The target was selenoprotein B of the bacterial glycine/betaine/sarcosine/D-proline reductase family.

Target sequence: MGKFKRLKNQTLAKVYTKIPSLVDLYAKGAELVVNTTTPFSPLNKPLERCRLVLVTTGGIHAIDQKPFDMSDKKGDPSYRELPSDIGVEQLTITHDYYNHADALADPNLVLPIEPLRQLLHQGMIGSIGPRFFSFMGHVLGEHLKTLTDTTAPEVAAALIADEVDAAFLTPT

Starting minibinder: SPPPTYLVSKSKTSFEEMVNFLKGLGLSDEEMLVNLKLIIIAMKAFGYNDPEVQKRVKKMEKEYEELKKEFESN

This is the structural model for those sequences.
């Protein structure tokens, strides 16, 4: 009971709190591209020629955007598009499933816009793409199928259309 | 065009584990250095407000420079 039940509970907790990420390569090493068709695609050109963006699961959105749906216990598989030149003062968070008081005080904890801009200013990357994407990060049941089959692929296609070389994913 | 490289923040993977992962992909030395640097700057950005992460980033930056010198001597 103890060991097998404890292991099962740990596995369920990971599935419950973890969206199907586009990739979570550094938690499990090289081949953690389970349940996705988007394998790790290493960069093949210098960073100072690369276009970078941010994608978050922290439920962040512009103050004037529709909040994520907190009334559905299975979460919200939708996303919000954010212009990459948005100011941190224009951001808010709708996410009942984690304590986000620190992130409301400093949105960079969930969407590190200002650190990324410093990398650009220092000449360490080539450009920042035109838009970032935000997901709620709490997605269960039939909404997980919508995330996997529809909304995550839409974001991936948008990143390809924007000629993004790398996307930094910020889990909650 | 190839899909974007997706990186997740706050990994506890060691520098050696990252190098071994990238070696398994068959990258050139230059490609390995680019992707290691990408991982390091991602950790720097995501952990900007975490002193323990920044200490780890500093160590990884030193390990990166040592590896770069090793590659240049070959």
């Amino acid at each position: 009971m103890g060991k097998f039940k404890r292991l099962k509970n740990q596995t369920l907790a990971k599935v419950y709190t973890k969206i199907p990420s586009l990739v979570d390569l550094y938690a499990k090493g090289a081949e953690l591209v389970v349940n996705t068709t988007t394998p790790f695609s290493p960069l093949n050109k210098p960073l100072e020629r690369c276009r970078l963006v941010l994608v978050t699961t922290g439920g962040i959105h512009a103050i004037d955007q529709k909040p994520f749906d907190m009334s559905d216990k299975k979460g919200d598989p939708s996303y919000r598009e954010l212009p990459s030149d948005i100011g941190v003062e224009q951001l808010t968070i709708t996410h009942d499933y984690y304590n986000h008081a620190d992130a409301l005080a400093d949105p960079n904890l969930v969407l590190p816009i200002e650190p990324l801009r410093q990398l650009l200013h220092q000449g360490m990357i080539g450009s920042i793409g035109p838009r970032f994407f935000s997901f709620m990060g709490h997605v269960l049941g039939e909404h997980l199928k919508t995330l996997t089959d529809t909304t995550a692929p839409e974001v991936a296609a948008a990143l390809i259309a924007d000629e993004v070389d790398a996307a930094f994913l910020t889990p909650t | 065009s190839p899909p974007p490289t997706y990186l997740v923040s706050k990994s506890k993977t060691s520098f050696e584990e990252m190098v071994n992962f990238l070696k398994g992909l068959g990258l050139s030395d230059e490609e390995m250095l680019v992707n290691l640097k990408l991982i390091i700057i991602a950790m720097k950005a995501f952990g900007y407000n975490d002193p323990e992460v920044q200490k780890r980033v500093k160590k990884m930056e030193k390990e990166y420079e040592e590896l770069k010198k090793e590659f240049e001597s070959n």

Every structure and binding outcome here was computed, not measured.

## Candidate 1: Y48T

The predicted affinity of the Y48T variant, set against the starting design, came out behind. The binder's Y48 had hydrogen-bonded to target D106 and rested against N108, L109 and P115. Threonine is probably too short to do both jobs, though the variant could not be placed reliably.

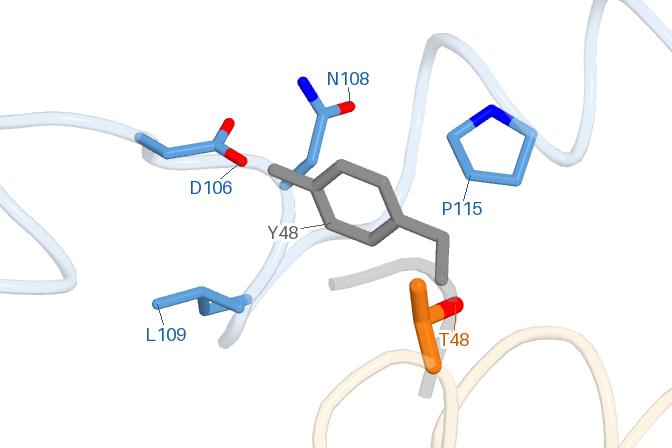
Y48T beside target D106, N108, L109 and P115, with the old side chain gray, the new one orange and target residues blue. Here and below, any dashes link polar atoms that lie close in one sampled model; the text goes by what most predictions agree on, which may be fewer bonds.

## Candidate 2: A45I+Y48K

Here A45I+Y48K lowered predicted binding sharply. On the binder's second helix, A45 had only grazed target P112, P115 and L119. Isoleucine added branched bulk there, while lysine removed the ring at 48. No dependable pose emerged, and the two effects could not be separated.

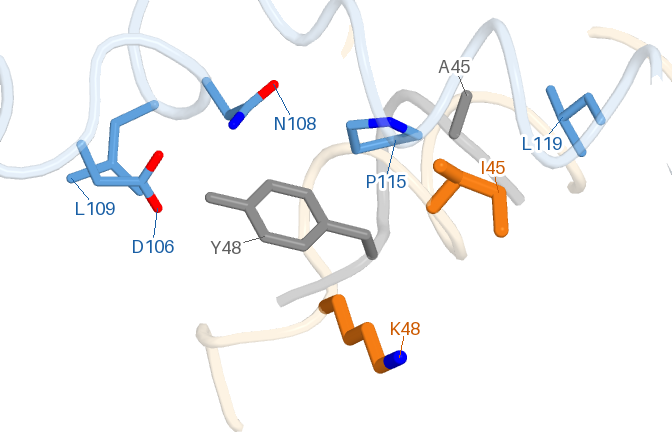
A45I+Y48K with target D106, N108, L109, P115 and L119.

## Candidate 3: V8D

The V8D mutant looked like a step backward in the prediction. V8, just past the binder's strand, had lain against target L169 and P171. The new pose was uncertain, but burying a charge against those nonpolar residues would plausibly be costly.

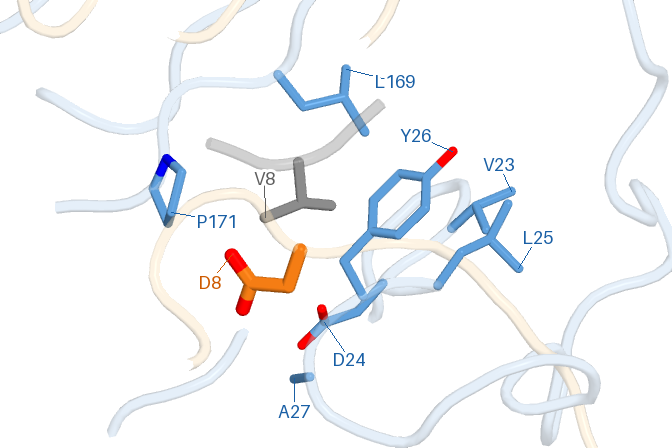
V8D laid onto the earlier pose, with target residues including L169 and P171.

## Candidate 4: L7R

The computed affinity of L7R fell behind the current lead, still the starting design. Binder L7 had formed backbone hydrogen bonds with target A167 and L169, pairing strand to strand, and touched F168. The binder shifted, and arginine merely brushed target L25 and L169. A long, charged side chain apparently unsettled the pairing.

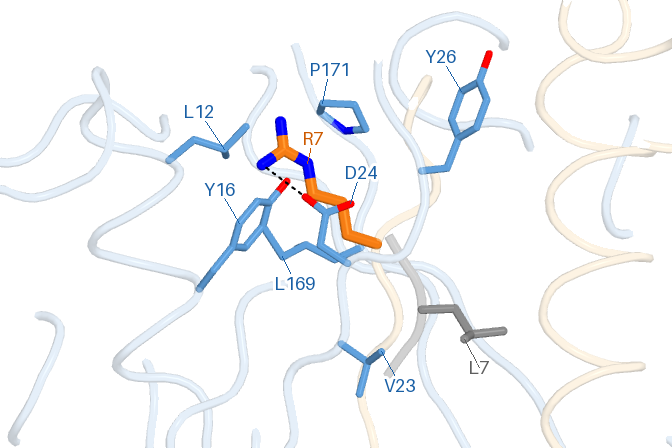
L7R with target residues including Y26, L169 and P171.

## Candidate 5: P4A

Here P4A weakened modelled binding. Just before the binder's strand, P4 had nestled against target L159 and V164, whereas alanine hardly reached D165 and A166 in a shifted pose. Losing proline's nonpolar surface, and perhaps its rigidity, could explain the drop.

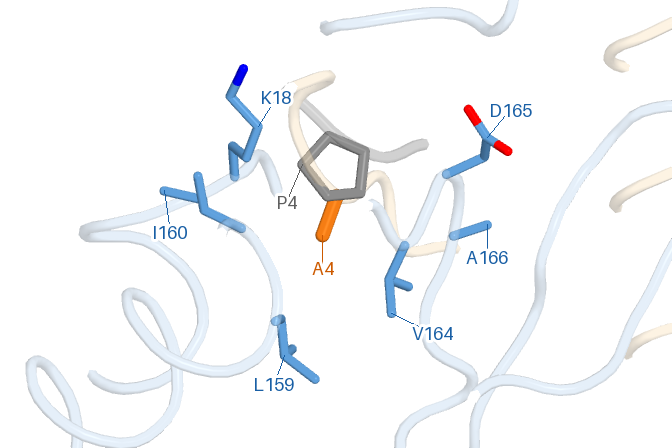
P4A with target residues including L159, V164, D165 and A166.

## Candidate 6: L7P+F21V

L7P+F21V looked like a large predicted setback. Proline lacks the amide hydrogen needed for full strand pairing at binder position 7, and valine shrank the first-helix side chain that had met target F40. Either could have hurt, and the pose was too uncertain to say more.

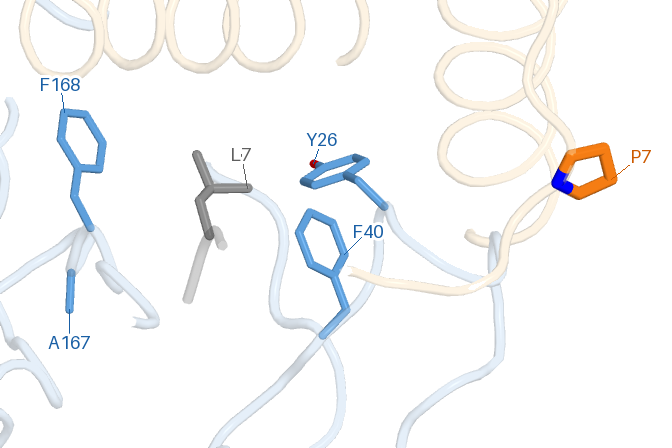
L7P laid onto the earlier pose, with target Y26, F40, A167 and F168.

## Candidate 7: I39M

The predicted affinity of I39M came out ahead, making it the current lead. I39, on the binder's second helix, had made no lasting target contact. With the pose adjusted, methionine reached target F40, already flanked by binder T5, F21, L22 and L25. Its flexible, unbranched chain probably helped enclose that ring.

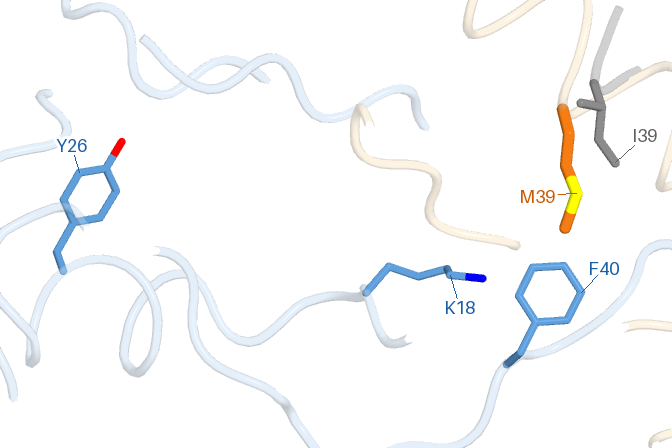
I39M with target K18, Y26 and F40.

## Candidate 8: A45L

Here A45L raised computed binding and joined I39M in the current lead. Binder A45 had skimmed target P112, P115 and F168. As the pose shifted, leucine engaged all three, plus L116 and L119, apparently filling a hydrophobic pocket that alanine left largely empty. Candidate 2 had therefore been a poor guide to the room available here.

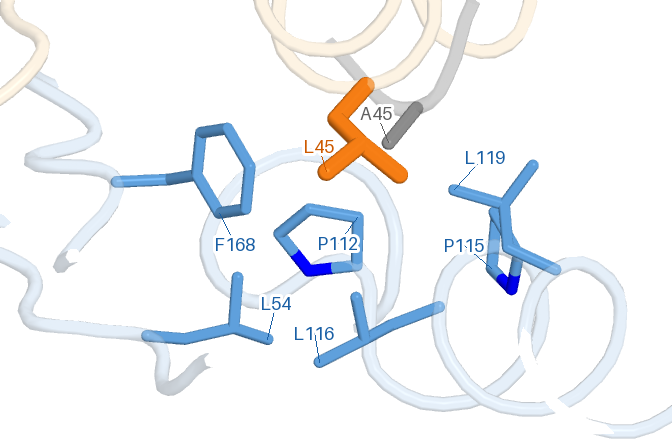
A45L with target L54, P112, P115, L116, L119 and F168.

## Candidate 9: L7Y

The L7Y mutant looked like a loss in the model. Tyrosine kept the backbone bonds to target A167 and L169 but leaned on F40 instead of F168. The binder moved, and its M39 lost touch with target F40. Strand pairing alone seemed insufficient, with the larger ring perhaps displacing useful packing.

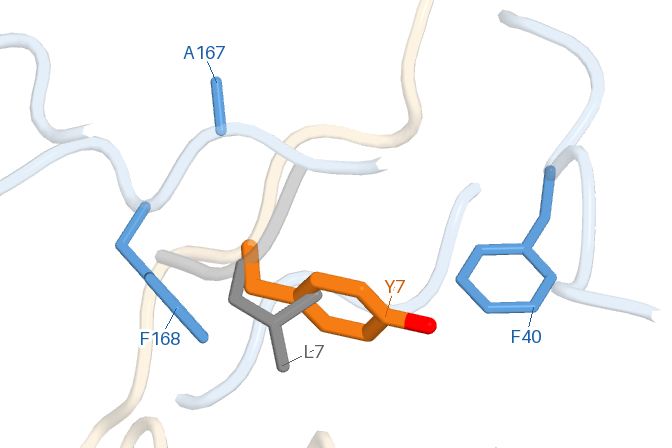
L7Y with target F40, A167 and F168.

## Candidate 10: P4V

The predicted affinity of P4V came out about even with the current lead, which kept proline. Binder P4 had by now touched only target V164, and valine added L159 and A166. The wider contact brought no clear gain, but suggested that proline's ring was replaceable given enough nonpolar bulk.

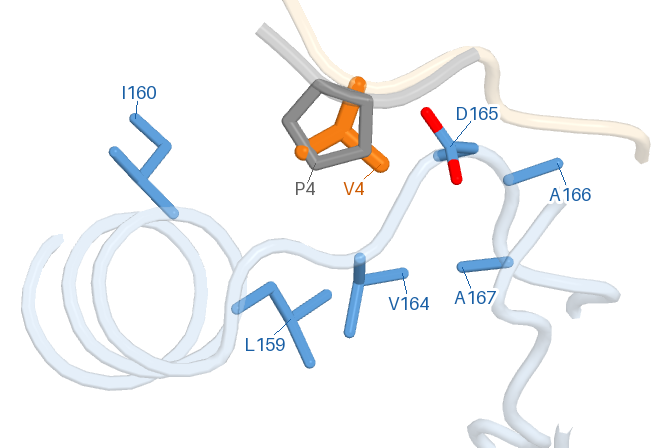
P4V with target residues including L159, V164 and A166.

## Candidate 11: L22M

Here L22M lowered expected binding. L22, on the binder's first helix, had pressed against target F40, while methionine held no consistent target contact. The flexibility that seemed useful at 39 may have been a liability where leucine already fitted.

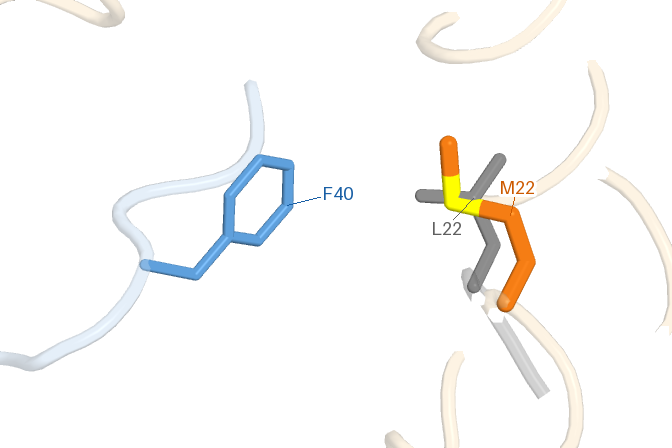
L22M with target F40.

## Candidate 12: S9A

S9A looked like a wash in the prediction and was not kept. Binder S9, in the loop after the strand, had touched target P171. In a shifted pose, alanine formed a backbone hydrogen bond with target A13, and binder L7 formed one with target V15, while binder T5 lost its bond to target S41. These gains and losses may have cancelled.

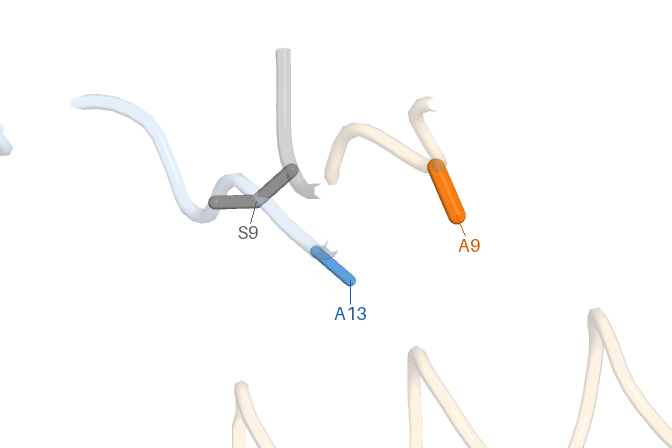
S9A with target A13, the old binder laid onto the new pose.

## Candidate 13: P4V+L38G

The computed affinity of P4V+L38G came out ahead, and both edits entered the current lead. Valine again met target L159, V164 and A166. L38, on the binder's second helix, had contacted target L43, L47, A166 and F168, whereas glycine scarcely touched L47 and F168. The binder resettled, its T5 gaining target P42 and L43.

P4V alone had been neutral, which pointed to L38G or the combination. Removing leucine may have made room for a closer fit, but L38G was never tried alone.

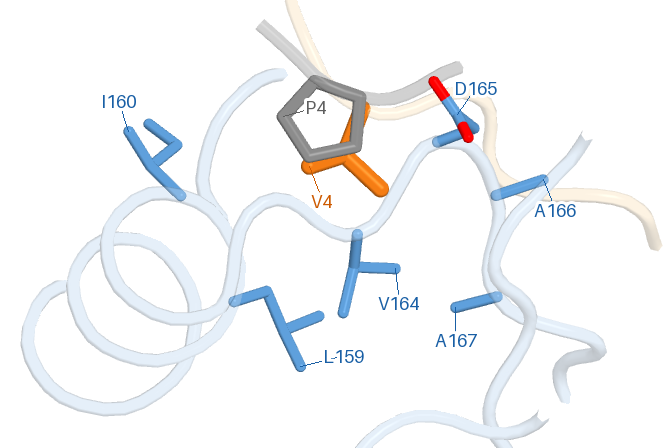
P4V with target residues including L159, V164 and A166.

## Candidate 14: V4I

Here V4I kept predicted binding about steady, so valine stayed. At binder position 4, isoleucine retained target L159, V164 and A166 and added I160. The patch seemed to accept an extra carbon without rewarding it.

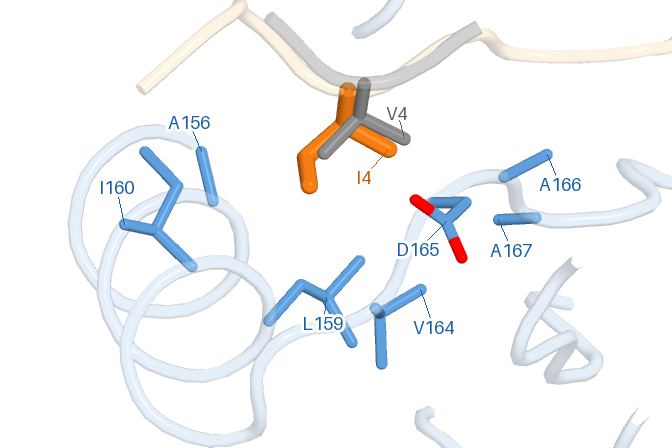
V4I with target residues including L159, I160, V164 and A166.

## Candidate 15: A42F

The A42F mutant looked like a step down in modelled binding. A42, on the binder's second helix, had sat against target F168. Phenylalanine also reached T170, but the pose moved, and binder L7, V8 and K37 lost target A166, P171 and L47, respectively. The ring probably crowded an already snug spot.

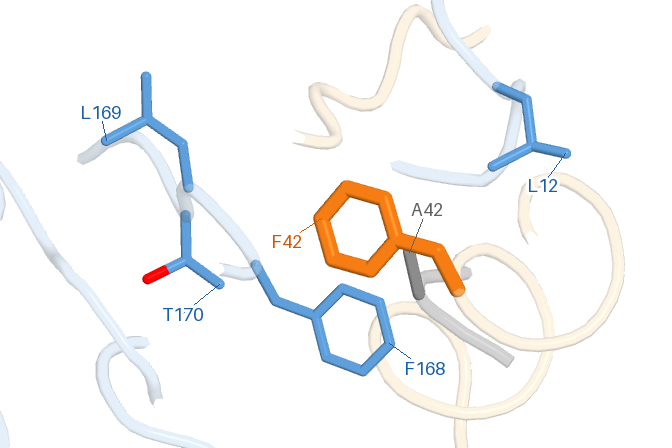
A42F with target L12, F168, L169 and T170.

## Candidate 16: T5V

The predicted affinity of T5V fell far behind the current lead. On the binder's strand, T5 had touched target F40 through L43 and A166, hydrogen-bonded to the S41 backbone, and paired backbones with D165 and A167. Valine ended up against target I19 and L169 in an altered pose. Because valine resembles threonine with a methyl replacing the hydroxyl, that hydroxyl likely helped hold the strand in register.

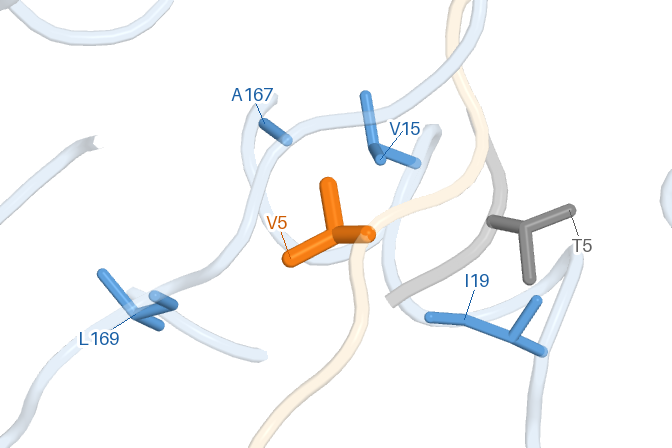
T5V with target V15, I19, A167 and L169, the old binder laid onto the new pose.

## What the predictions favored

The best design was candidate 13, carrying P4V+L38G+I39M+A45L. It had a confidently modelled interface and was predicted to bind far better than the start.

Final sequence: SPPVTYLVSKSKTSFEEMVNFLKGLGLSDEEMLVNLKGMIIAMKLFGYNDPEVQKRVKKMEKEYEELKKEFESN

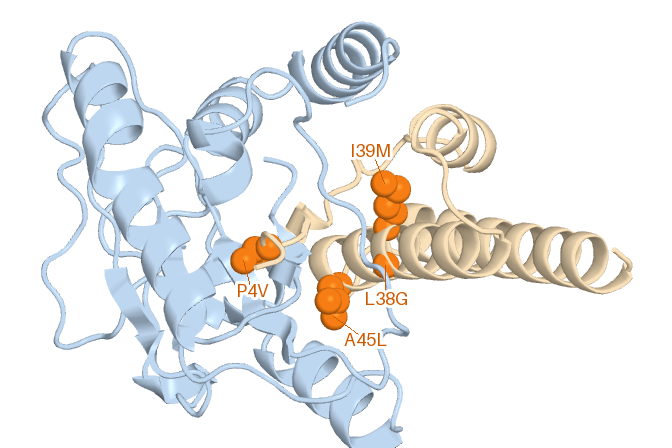
The final complex, with the target pale blue, the binder pale orange and side chains that differ from the start as orange spheres.

The predictions favored a binder strand paired with target D165, A167 and L169, with threonine at 5 bonding to target S41, leucine at 7 and nonpolar valine at 8. Binder position 4 accepted proline, valine or isoleucine near target V164.

Around the strand, they favored well-fitted hydrophobic side chains: binder F21, L22 and M39 on target F40, and binder L45 in the pocket lined by target P112, P115, L116, L119 and F168. Tyrosine was preferred at binder 48, beside target N108 and P115. Small residues suited binder 42 and, alongside V4, 38.

They disfavored charge at binder 7 or 8, aromatic bulk at 7 or 42, alanine at 4, methionine at 22 and, most strongly among single edits, losing the hydroxyl at 5.